Substitutions in a minibinder against a Mop domain-containing protein

The starting design is a helical minibinder of 80 residues that lays its first helix across the strands and loops of its target, a Mop domain-containing protein from Campylobacterota.

Target sequence: MNRITAAITGIDTVENLNIVQFNVQGDSLTMMSLDLGDTVRIGTVVKLAVKATNIAIGKDIGGSLSYANQLPVIVENIEEGVLLSAVTLRHLDTALEAIITADTLKKMDLHIGEKVTALIKASEIYIQEIIYE

Starting design: YSKSELKDLRLLLIIKFEDVMELIERLPGGYEYNRDLIEEAEDEFERFIDGLEENFDEEAFNEFLDNVRAEFERRKRELQ

Predicted complex (target, then binder):
């Protein structure tokens, strides 16, 4: 499970729908939540969670993507199985793991050291833990 | 199993573990409200791990399975 330490910078709410914005070392993340706790506010520091299978990788993207979360990352490691592969993506002090099919890895021609984009939907990231308010 | 096939099995274990952890961490009402769903997912996960241990006799892989079990139990306690 990927864990990302982030600070809340904005919260927009309609009924139980919350669109929460975060700062992660100068970059922005967005989370869609249907159940945001009473104690979270701007400045709250949290640990976000995202599954390795929910991290997509963009290389040489032209145009717009509907992923709310687009982090600039560097490919740090590649582990290739027969059907699956794991790609370690470096965002400053944080390492993320993406699991993609081995065929997709080959088709994208990914190499260690490449600058790529980590793509995460706002609905696929969640608060695992409040670190401090 | 070849070395590459073992990598697939390790990644499959990670996928299954992350699915259960997401279920546990995101469900409103915590463990008590969702006890039956969590217990069912836990049983499926343990059967999958037990099947892997039965088919492998590699110390490093068994150590990895033990670490995954320990992390699962720790996260489950955090919900209670």

Near the beginning of that helix, binder D8 meets the target loop around V82. In the middle, binder L11, I14 and I15 gather around target I99. Farther along, binder D19 and E22 form salt bridges with target K51, while binder E25 and R26 reach target Y126. All structures and effects here come from comparing computed models, not from measurement.

Q: Binder S4, early in the first helix, rests against target G81. Does S4->A strengthen the predicted hold on the target?

A: No, predicted binding stays roughly where it was. Alanine keeps the G81 contact, which suggests that the serine hydroxyl adds little. The starting design remains the running best.

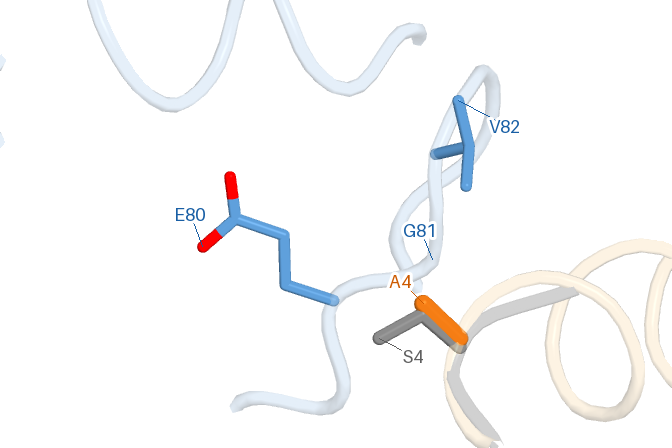
Binder S4->A beside target E80, G81 and V82, with the old side chain gray, the new one orange and target residues blue. These views use one predicted model apiece and draw its polar contacts as dashes; some don't hold up in repeat predictions, and the text doesn't count them.

Q: Binder D8 lies against target G81, V82 and L83 and hydrogen-bonds to the backbone of V82, L83 and L84. In brief, what is the predicted consequence of D8->V?

A: A large decline, and the substitution is dropped. This design cannot be placed reliably on the target, so its contacts are unknown. Valine's side chain cannot accept hydrogen bonds, so an anchor is probably lost.

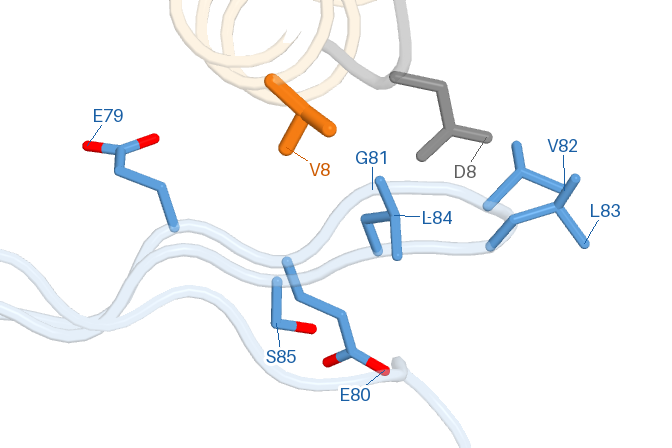
Binder D8->V with the target stretch from E79 to S85.

Q: If binder S4, which touches target G81, is enlarged by S4->L, is the modelled binder stronger or weaker?

A: Neither; it is comparable to the running best, which stands. Leucine touches target V82 instead, and binder E25 gains a hydrogen bond to target Q128, with no evident net benefit.

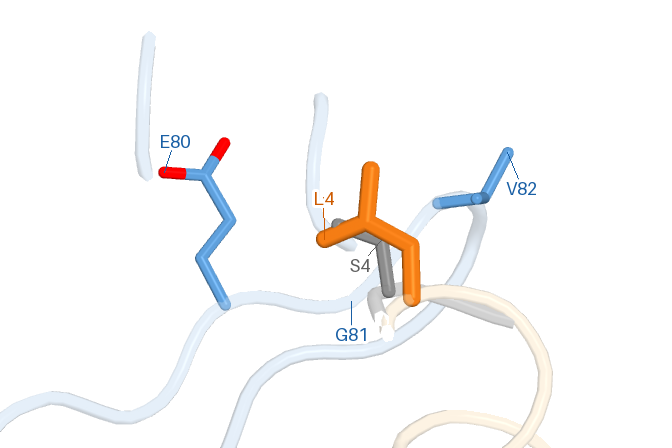
Binder S4->L near target E80, G81 and V82.

Q: Binder E5, in the first helix, only grazes target V82. Does E5->K reduce the predicted hold?

A: No, the predicted hold is essentially unaffected, and E5 stays. Lysine grazes V82 too, probably too lightly for the reversed charge to matter.

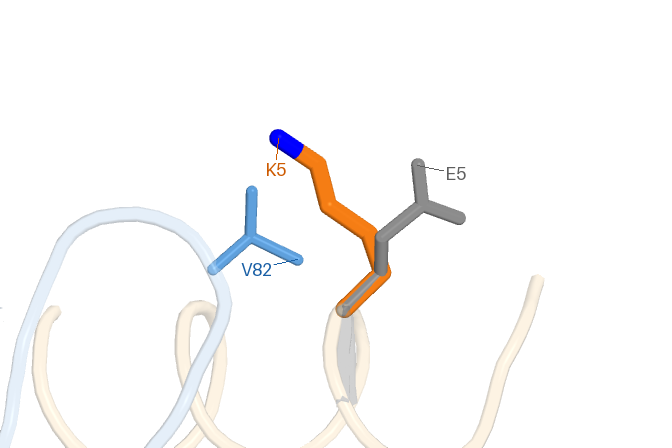
Binder E5->K beside target V82.

Q: Binder K7, in the first helix, leans on target E79. Which direction does computed binding move with K7->I?

A: Upward, and this design becomes the running best. Isoleucine settles against target E80 and G81. A compact nonpolar side chain may fit the entrance to this loop better than a long, flexible lysine, even with acidic residues nearby.

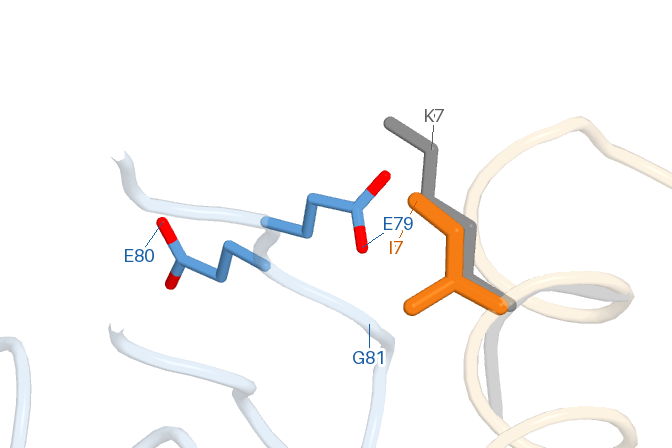
Binder K7->I with target E79, E80 and G81.

Q: With I7 in place, binder D8 still hydrogen-bonds to the target backbone from V82 to L84. Does D8->F strengthen predicted binding?

A: No, predicted binding gets weaker, so D8 stays. The ring touches target G81 through L84 but makes none of those hydrogen bonds, and the added surface apparently cannot replace them. Elsewhere, binder R75 meets target R3, and binder E25 loses its packing against target Y126.

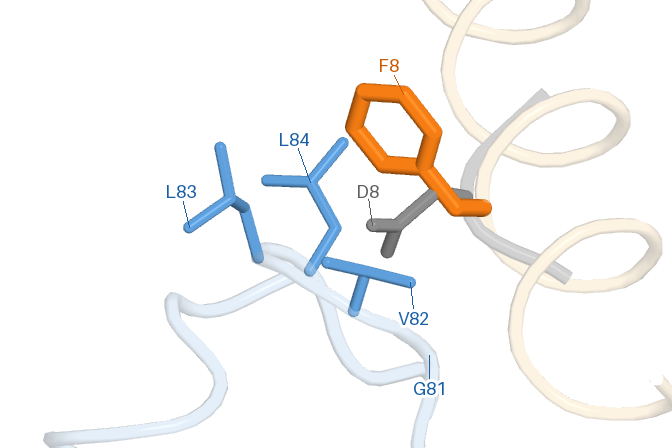
Binder D8->F against target G81, V82, L83 and L84.

Q: Binder S4 still sits against target G81, now a helical turn from binder I7. What is the predicted consequence of S4->A in this setting?

A: Improvement. The running best now carries A4 and I7. Alanine keeps the G81 contact, binder E25 gains a hydrogen bond to target Q128, and binder R75 no longer sits near the like charge of target R3. The same substitution is neutral alongside K7, so its value may depend on its neighbour, perhaps through a small shift of the helix.

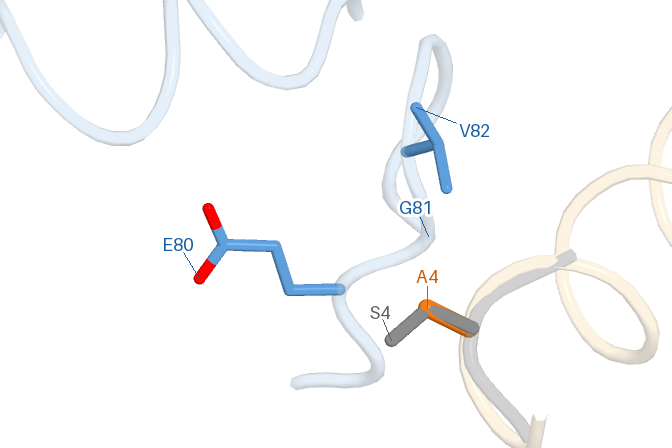
Binder S4->A shown with target E80, G81 and V82.

Q: Leucine is close in shape to binder D8, which bonds to the backbone of target V82, L83 and L84. With D8->L, is the modelled binder stronger or weaker?

A: Much weaker, and the running best is unchanged. Leucine touches target V82 and L84 without aspartate's hydrogen bonds, and a new backbone bond between binder A4 and target V82 seems not to compensate. Like charges also approach each other: binder R75 and target R3, and binder E78 and target E129. Binder E71 loses its salt bridge to target R3.

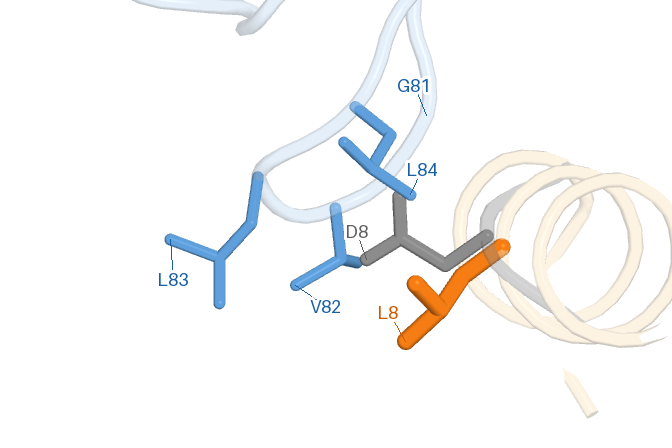
Binder D8->L beside target G81 through L84.

Q: Binder E5 barely reaches target V82. Does E5->L reduce the predicted hold?

A: Yes, the predicted hold is reduced, and E5 is retained. Leucine also only brushes V82. Farther away, binder E25 trades its hydrogen bond to target Q128 for a salt bridge to target R3, which loses binder E71 and has binder R75 nearby again. Binder E18 also stops resting on target A52. These shifts may matter, since the local contact does not explain the decline.

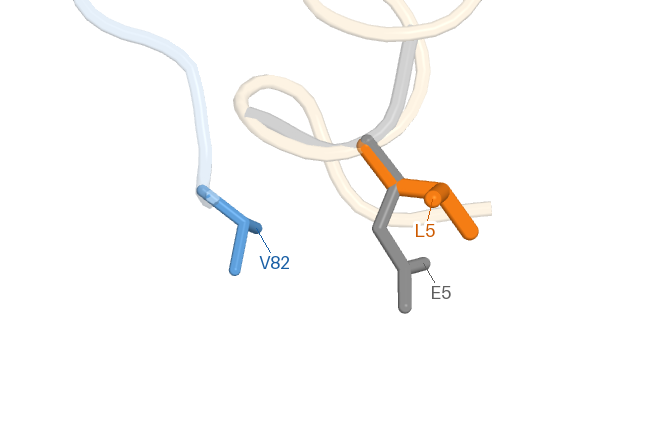
Binder E5->L next to target V82.

Q: Tyrosine offers a hydroxyl in place of the carboxylate with which binder D8 engages the backbone of target V82 to L84. Which way does computed binding move with D8->Y?

A: Sharply downward, so the design is set aside. Tyrosine lies against target V82 and L84 with no backbone hydrogen bonds, and binder E78 nears the like charge of target E129. The hydroxyl probably sits too far out to stand in for aspartate.

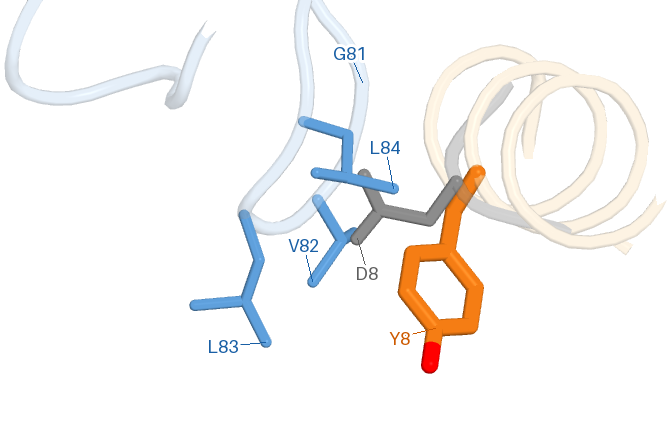
Binder D8->Y with target G81 through L84.

Q: Binder L11, in the first helix, nestles among target L84, S85, A86 and I99. Does L11->M strengthen the predicted hold?

A: No, predicted binding stays about level, and L11 remains. Methionine reaches the same residues, suggesting that this largely nonpolar patch accepts either hydrophobic shape.

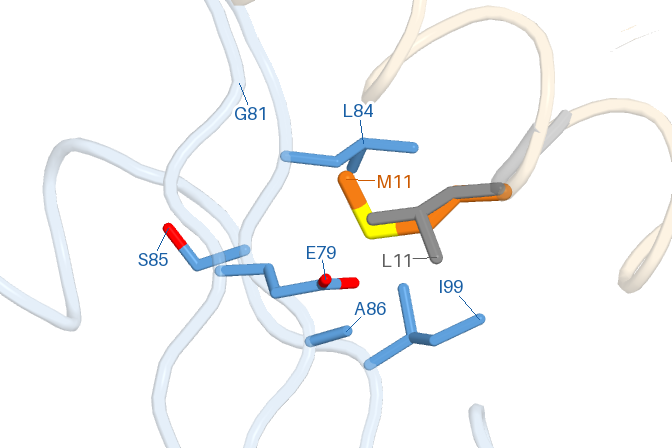
Binder L11->M among target residues including L84, S85, A86 and I99.

Q: Binder P28, in the loop after the first helix, just skims target D35. What is the predicted effect of P28->A?

A: Negligible. Alanine makes no lasting target contact, and the proline's faint touch probably contributes little. The running best keeps P28.

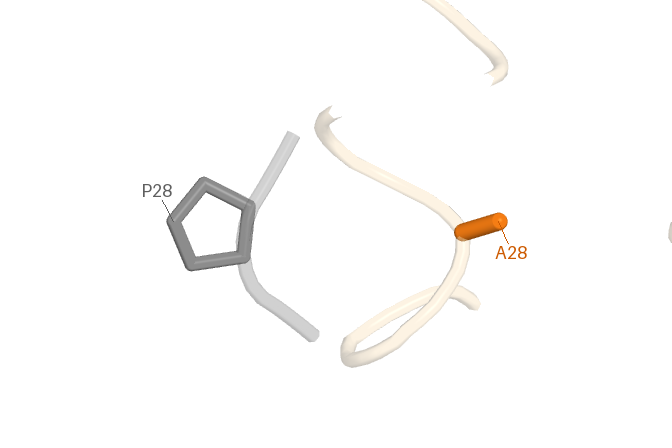
Binder P28->A, with the old binder laid onto the new pose and no target residue close enough to draw.

Q: Binder R26, at the end of the first helix, lies against target Y126. Does R26->E give a stronger or weaker binder in the model?

A: Weaker, and it is not carried forward. Glutamate still touches Y126, while binder R75 moves near target R3. Arginine may cover the ring better, and another acid may be unwelcome in the region of target E124.

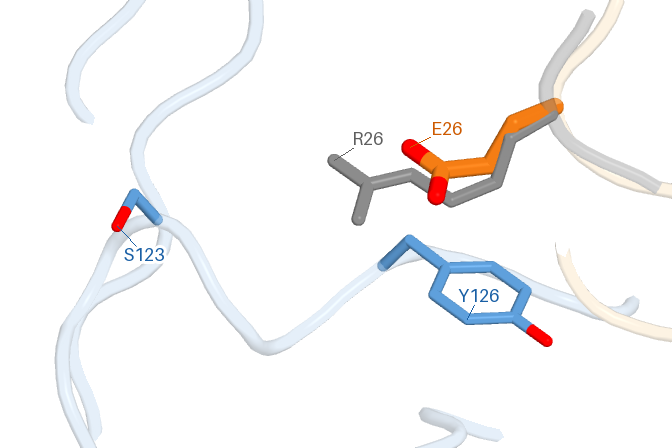
Binder R26->E beside target S123 and Y126.

Q: Binder R10, in the first helix, forms a salt bridge with target E79. Does R10->K loosen the predicted hold?

A: No, the predicted hold is much the same, and R10 stays. Lysine finds no stable partner, binder R75 meets target Q128, and binder E78 nears target E129. The salt bridge appears dispensable, as exposed ones often are.

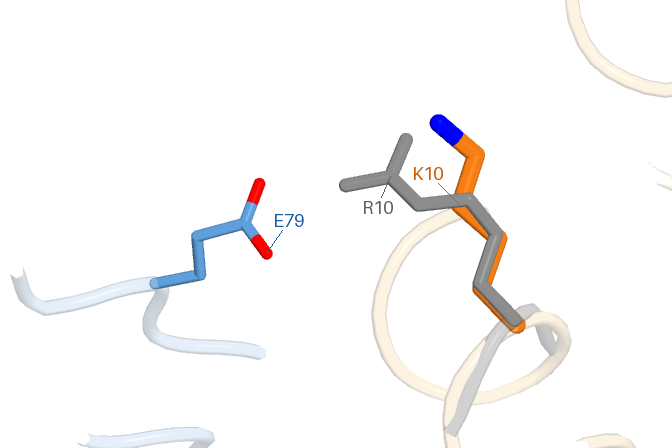
Binder R10->K with target E79.

Q: R26->V puts a short, uncharged side chain where the binder's arginine meets target Y126. Which direction does computed binding move?

A: Downward, leaving the running best as it is. Valine keeps contact with Y126, but binder E25 loses its hydrogen bond to target Q128 and binder R75 approaches target R3. Since both an acidic and a neutral replacement fall short, arginine's reach or positive charge probably helps in itself.

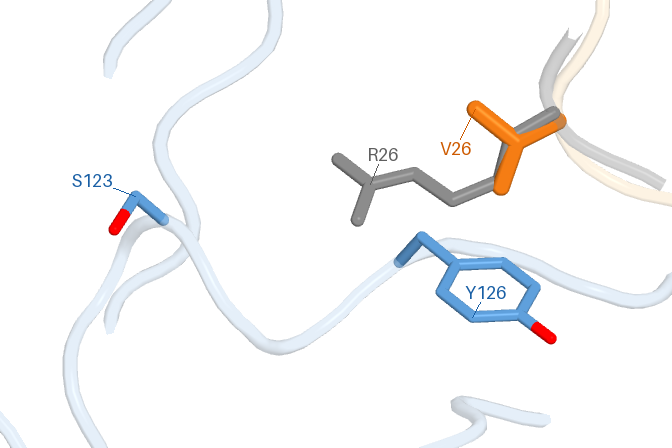
Binder R26->V near target S123 and Y126.

Q: Binder K3, at the start of the first helix, has no consistent contact with the target. Does K3->E strengthen predicted binding?

A: Yes, predicted binding strengthens greatly, and this design becomes the running best. Glutamate has no consistent contact either, but the second helix engages: binder Y31 lies against target Q128 and E129, and binder R35 forms a salt bridge with E129. Binder E18 loses its packing on target A52, and binder E71 its bridge to target R3. An acid near a helix's amino terminus can stabilize it, though the contacts do not show how this substitution acts at such a distance.

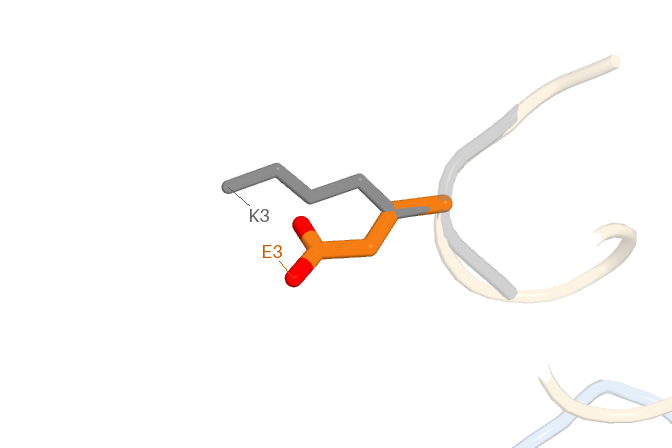
Binder K3->E, with no target residue near enough to draw.

The best design overall combines K3->E, S4->A and K7->I. It is predicted to bind far better than the starting design, and its interface is modelled with confidence.

Final design: YSEAELIDLRLLLIIKFEDVMELIERLPGGYEYNRDLIEEAEDEFERFIDGLEENFDEEAFNEFLDNVRAEFERRKRELQ

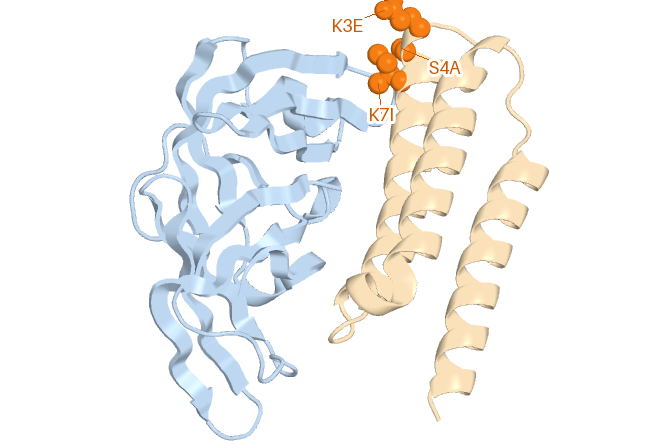
The whole final complex, with the target pale blue, the binder pale orange and the side chains that differ from the start as orange spheres.

The predictions favor, above all, aspartate at binder position 8, hydrogen-bonded to the backbone of target V82, L83 and L84. Beside it they favor alanine at 4 together with isoleucine at 7, both against target G81, and glutamate at 3, outside the interface. Position 11 takes leucine or methionine against the patch around target I99, and position 26 prefers arginine against target Y126.

The remaining modelled contacts are largely untested by substitution. Nonpolar binder I14 and I15 cover target I99, acidic binder E18, D19 and E22 surround target K51, and binder E25 bonds to target Y126 and Q128. From the binder's second helix, Y31 and R35 meet target E129, and binder E42 pairs with target R3.

The predictions argue against aliphatic or aromatic residues at binder position 8, glutamate or valine at 26, and leucine at 5.